Target, a YwqK family antitoxin from a Corallococcus toxin-antitoxin system: MQRVQFDDLMVGDDQLMFWGDRPFSGVAFELFPNGRLAIETGYAEGLMEGGSRTWSELGVVVEEVQHWGGVRHGPSRSWDEEGRLRVEAVYEYGILVAEQRWSESGEKEGGWRMGPDDKLFRMLELNRARFGGRAPPV

Starting binder, a nanobody numbered sequentially along its chain: DVQLQESGGGLVQAGGSLRLSCAASGSNSPPNMMGWWRQAPGKEREFVARIQGGVFKKLADSVKGRFTISIDSAENTLALQMNRLKPEDTAVYYCFAQAALFYWGQGTQVTVSS

The target site lies mostly on strands, with adjoining loops and helices. It mixes hydrophobic patches (Val11 and Met17; Phe32, Ala38 and Ile39; Ile95, Leu120 and Met123) with charged residues, including Asp7, Glu30 and Arg72. The binder meets it mainly through three loops, CDR1, CDR2 and CDR3.

Binding was never measured; all structures and outcomes here are computed predictions. Each candidate is made from, and compared with, the best design so far.

## Candidate 1

With serine in place of Gly54 and glycine in place of Phe102, would one anticipate weaker binding than at the start?

Prediction: No, comparable binding is anticipated. CDR3 loses the ring resting against the target's Val11 and Met17, but Gly102 hydrogen-bonds through its backbone to target Gln15, and binder Phe96 and Gln98 reach the vacated patch, perhaps compensating. Ser54, in CDR2, finds no lasting partner. Neither replacement is kept.

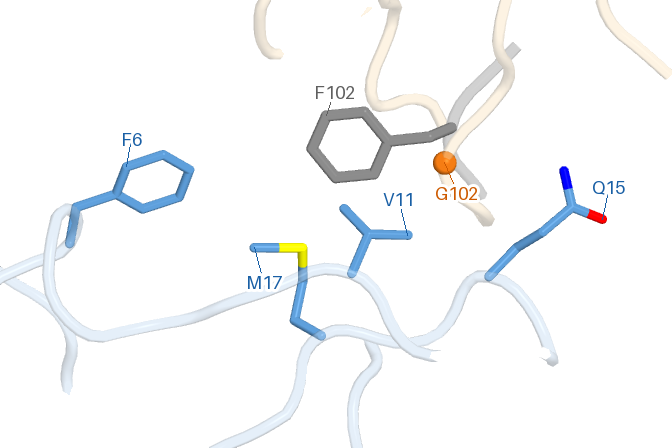
Glycine (new, orange) in place of Phe102 (old, gray), with target Val11, Gln15 and Met17 (blue). In every panel, a dashed line is a polar contact in that particular model; a bond that most other predictions lack is treated as absent in the text.

## Candidate 2

With glycine in place of Ser27 and threonine in place of Phe56, does the binder bind more or less avidly?

Prediction: Less avidly, it seems. In CDR2, Phe56 spans target Glu30, Phe32, Ala38 and Ile39, whereas threonine reaches only Ile39. That lost coverage is a plausible cause, though glycine might also loosen CDR1. The starting design stays.

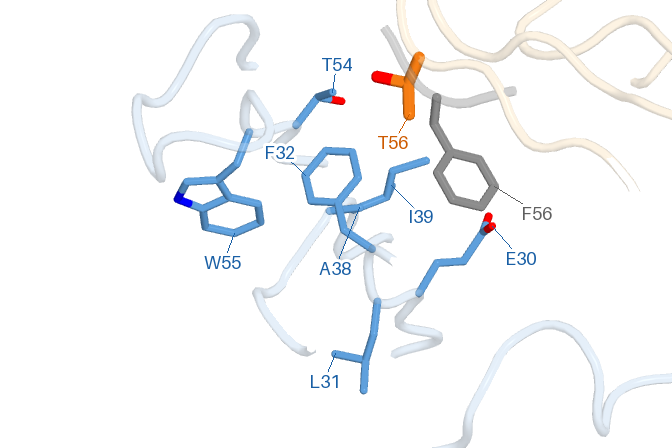
Threonine in place of Phe56, with target Glu30, Phe32, Ala38 and Ile39.

## Candidate 3

Does binding rise with isoleucine in place of Phe56 and glutamate in place of Leu101?

Prediction: No, it is expected to fall. Isoleucine retains the hydrophobic contacts but misses target Glu30. In CDR3, Glu101 meets target Gln15 as leucine did, but brings a charge with no evident partner. Either could be costly, and both are dropped.

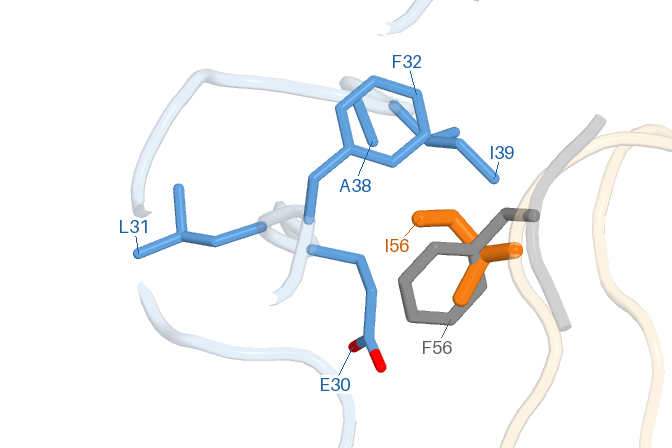
Isoleucine in place of Phe56, with target Glu30, Phe32, Ala38 and Ile39.

## Candidate 4

Would one anticipate weaker binding with isoleucine in place of Asn32 and threonine in place of Ala100?

Prediction: Yes, weaker binding is anticipated. In CDR1, Ile32 preserves the contact with target Met48, while Pro30 slips from target Arg72. In CDR3, Thr100 leans on target Val71, which alanine only grazed. These small shifts do not clearly explain the decline. Neither replacement is kept.

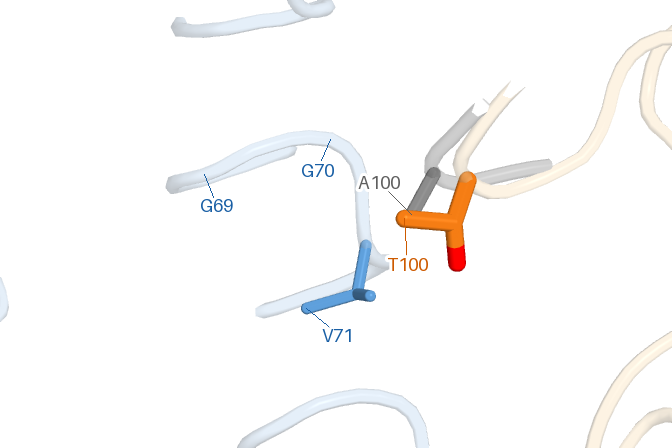
Threonine in place of Ala100, with target Gly69, Gly70 and Val71.

## Candidate 5

With leucine in place of Ser27 and aspartate in place of Asn32, is binding more or less avid?

Prediction: More avid, it seems. Asp32 still touches target Met48 and adds a hydrogen bond to target His67 and a salt bridge to target Arg72, which neutral asparagine cannot form. Leu27 has no stable contact, so aspartate is the likelier contributor, though it is not tested alone. Both carry forward.

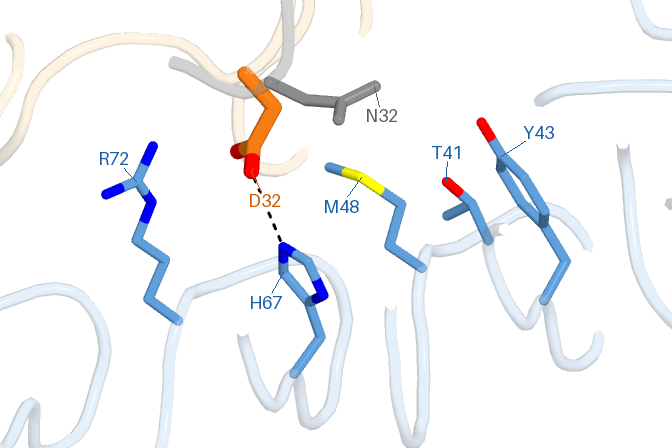
Aspartate in place of Asn32, with target Met48, His67 and Arg72.

## Candidate 6

Does binding rise with tyrosine in place of Met33 and histidine in place of Ala100?

Prediction: No, modelled binding falls. Tyr33 in CDR1 meets target Phe6 as methionine did, and His100, like alanine, only skims the target loop around Gly70. The contacts leave the loss unexplained. The best design so far stands.

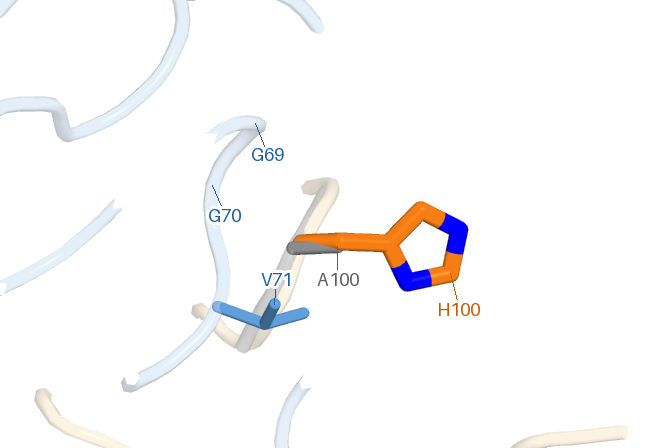
Histidine in place of Ala100, with target Gly69, Gly70 and Val71.

## Candidate 7

Would one anticipate weaker binding with serine in place of Gly54 and glutamate in place of Gln98?

Prediction: No, one would anticipate better binding. In CDR3, Glu98 keeps glutamine's contact with target Met48 and hydrogen bond to target Tyr43, and now also lies against that tyrosine. A carboxylate may accept the bond more strongly. Ser54 adds a backbone hydrogen bond with target Glu63, and neighbouring Val55 reaches target Val62. Either replacement could be responsible, and both carry forward.

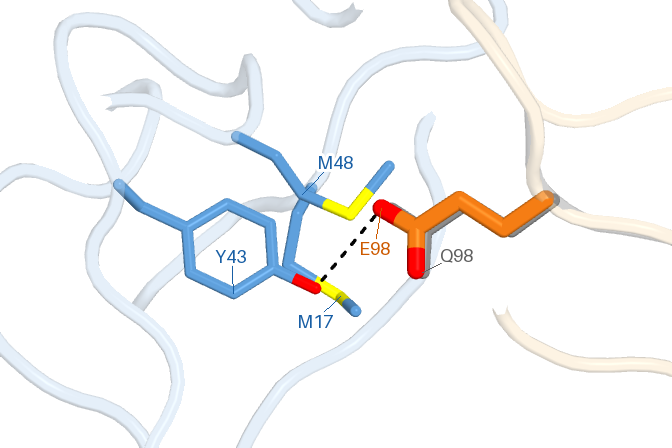
Glutamate in place of Gln98, with target Met17, Tyr43 and Met48.

## Candidate 8

With threonine in place of Val55 and glycine in place of Phe102, does the binder bind more or less avidly?

Prediction: Far less avidly, it seems. Polar Thr55 only brushes target Val62. Gly102 preserves the backbone bonds to target Gln15 but gives up the ring's contacts with target Val11, Gln15 and Met17. The same glycine was tolerated in candidate 1, so the damage may reflect Thr55, the changed background or the combined losses. Both are dropped.

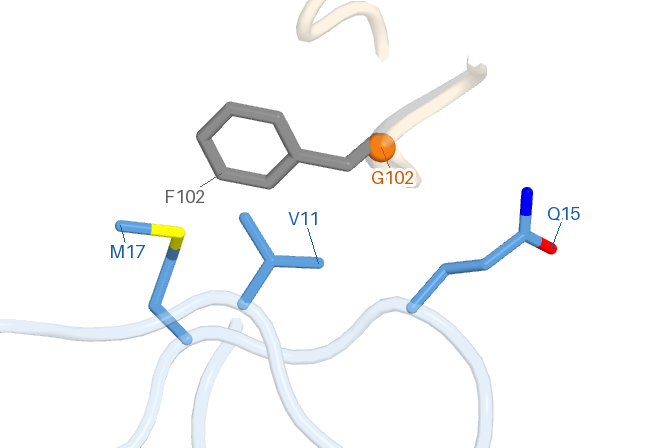
Glycine in place of Phe102, with target Val11, Gln15 and Met17.

## Candidate 9

Does binding rise with tyrosine in place of Gln52 and leucine in place of Lys58?

Prediction: No, it is expected to fall sharply. In CDR2, Tyr52 holds target Ile39 but loses target Phe6. Leucine cannot reproduce lysine's salt bridges to target Asp7 and Glu30, and sets a nonpolar group against the latter, probably a poor trade. Neither is kept.

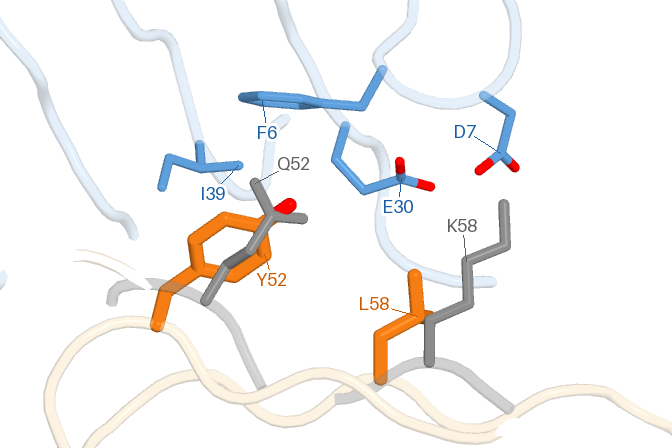
Tyrosine in place of Gln52 and leucine in place of Lys58, with target Phe6, Asp7, Glu30 and Ile39.

## Candidate 10

Would one anticipate weaker binding with glycine in place of Ser29 and phenylalanine in place of Asp32?

Prediction: Yes, much weaker binding is anticipated. The new ring touches target Thr41 and Met48 but forfeits the hydrogen bond to target His67 and the salt bridge to target Arg72, suggesting that bulk cannot substitute for charge here. Gly29 also loses target Tyr91. Both are dropped.

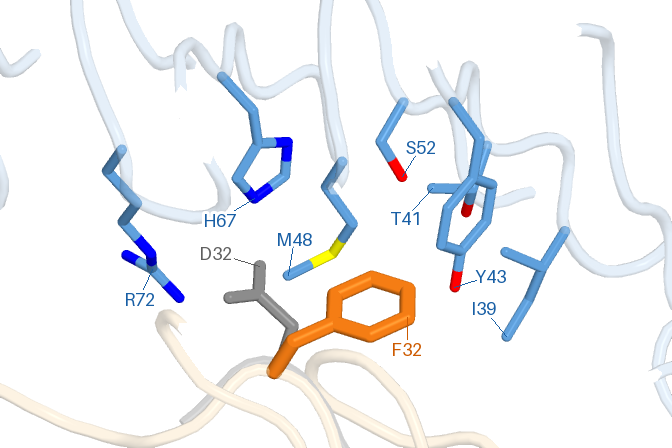
Phenylalanine in place of Asp32, with target Thr41, Met48, His67 and Arg72.

## Candidate 11

With arginine in place of Gly53 and leucine in place of Phe56, is binding more or less avid?

Prediction: Less avid, it seems. In CDR2, Arg53 gains hydrogen bonds to target Ser52 and Thr54 and a salt bridge to target Glu63, but approaches the target's positive Arg72. Binder Ser54 and Val55 lose their previous links. Leu56 keeps phenylalanine's partners, though perhaps less snugly. Repulsion and disturbed fit may outweigh the gains, and neither is kept.

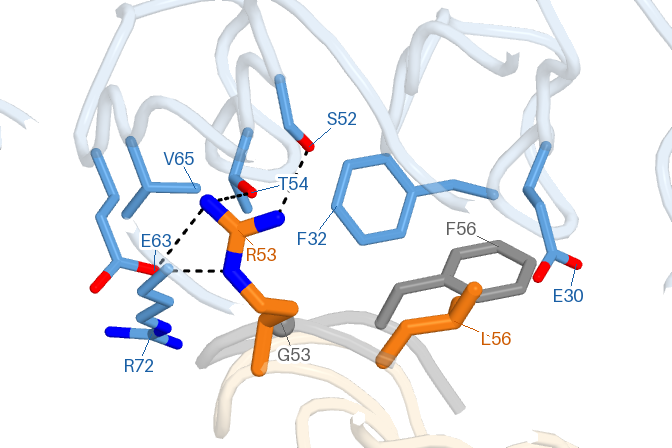
Arginine in place of Gly53 and leucine in place of Phe56, with target Glu30, Phe32, Glu63 and Arg72.

## Candidate 12

Does binding rise with proline in place of Ala100 and phenylalanine in place of Tyr103?

Prediction: No, computed binding falls. Pro100 settles against target Gly70 and Val71, position 103 stays marginal, and framework Trp104 loses target Gln15. Proline may constrain CDR3 unfavorably, but the contacts give no clear cause. The best design so far stands.

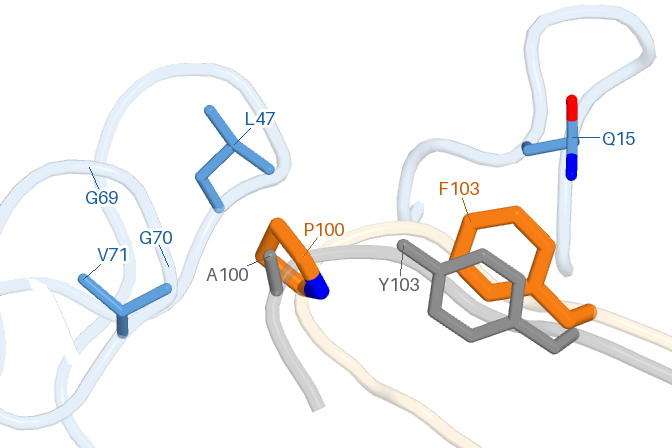
Proline in place of Ala100 and phenylalanine in place of Tyr103, with target Gln15, Gly70 and Val71.

## Candidate 13

Would one anticipate weaker binding with threonine in place of Asp32 and arginine in place of Lys58?

Prediction: Yes, far weaker binding is anticipated. Threonine retains target Met48 but loses target His67 and Arg72. Arg58, though still positive, bridges to target Asp7 and no longer to Glu30. Losing charge pairs in both loops probably explains the drop. Both are discarded.

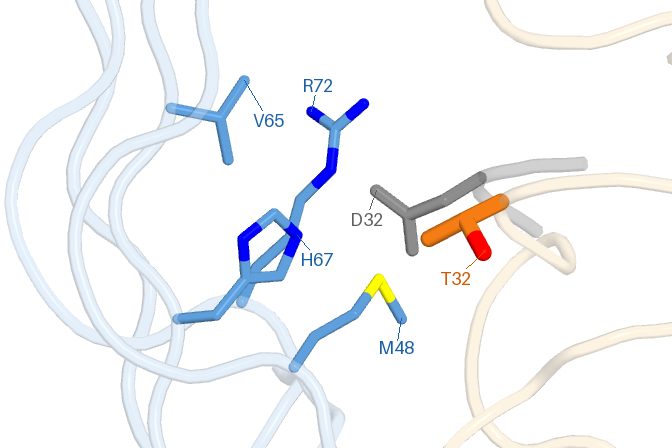
Threonine in place of Asp32, with target Met48, His67 and Arg72.

## Candidate 14

With tyrosine in place of Asn28 and lysine in place of Arg50, does the binder bind more or less avidly?

Prediction: More avidly, it seems. In CDR1, Asn28 touched only target Leu120, while tyrosine's ring also covers target Ile95 and Met123. In CDR2, Lys50 keeps the salt bridge to target Glu30 but not to Asp7. Broader hydrophobic coverage plausibly helps, although the effects are not separated. Both carry forward.

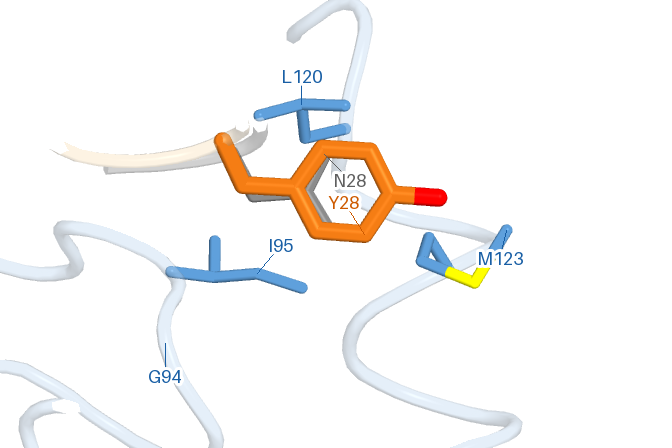
Tyrosine in place of Asn28, with target Ile95, Leu120 and Met123.

## Candidate 15

Does binding rise with methionine in place of Tyr28 and glutamine in place of Ala100?

Prediction: No, modelled binding stays roughly flat. Met28 retains only target Ile95, while Gln100 makes fuller contact with target Gly70 and Val71. Loss and gain may cancel. Neither is kept.

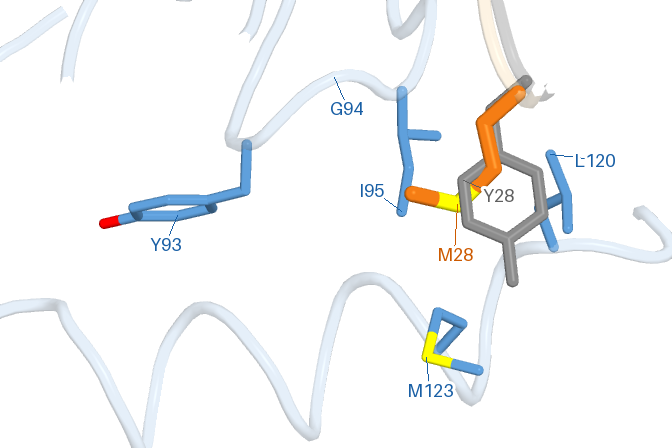
Methionine in place of Tyr28, with target Ile95, Leu120 and Met123.

## What the predictions favor

Candidate 14 is the overall best, predicted to bind far better than the start. It carries Leu27, Tyr28, Asp32, Lys50, Ser54 and Glu98.

Final sequence: DVQLQESGGGLVQAGGSLRLSCAASGLYSPPDMMGWWRQAPGKEREFVAKIQGSVFKKLADSVKGRFTISIDSAENTLALQMNRLKPEDTAVYYCFAEAALFYWGQGTQVTVSS

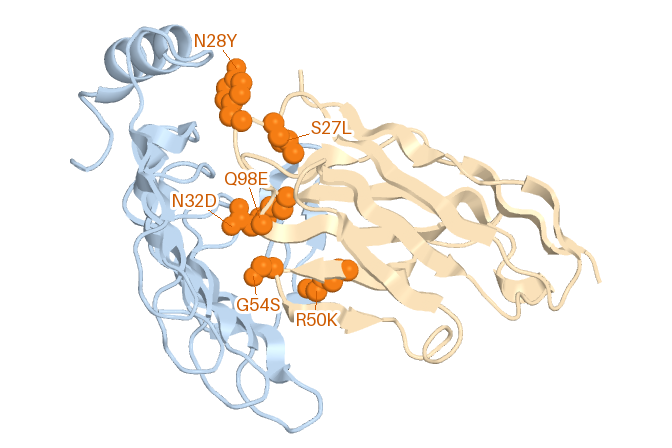
The final complex, with the target pale blue, the binder pale orange and side chains that differ from the start as orange spheres.

Because replacements came in pairs, preferences at single positions are inferences. The predictions favor matched polar groups: aspartate at binder position 32 for target His67 and Arg72, glutamate at 98 for target Tyr43, and lysines at 50 and 58 for the target's acidic Asp7 and Glu30 patch.

They also favor rings over the hydrophobic patches: phenylalanine at 56 against target Phe32, Ala38 and Ile39 and, less certainly, tyrosine at 28 against target Ile95, Leu120 and Met123 and phenylalanine at 102 against target Val11 and Met17.

They argue against removing the charge at 32 or 58, shrinking Phe56, or placing arginine at 53 near target Arg72. Enlarging the binder's Ala100 never accompanies a predicted gain.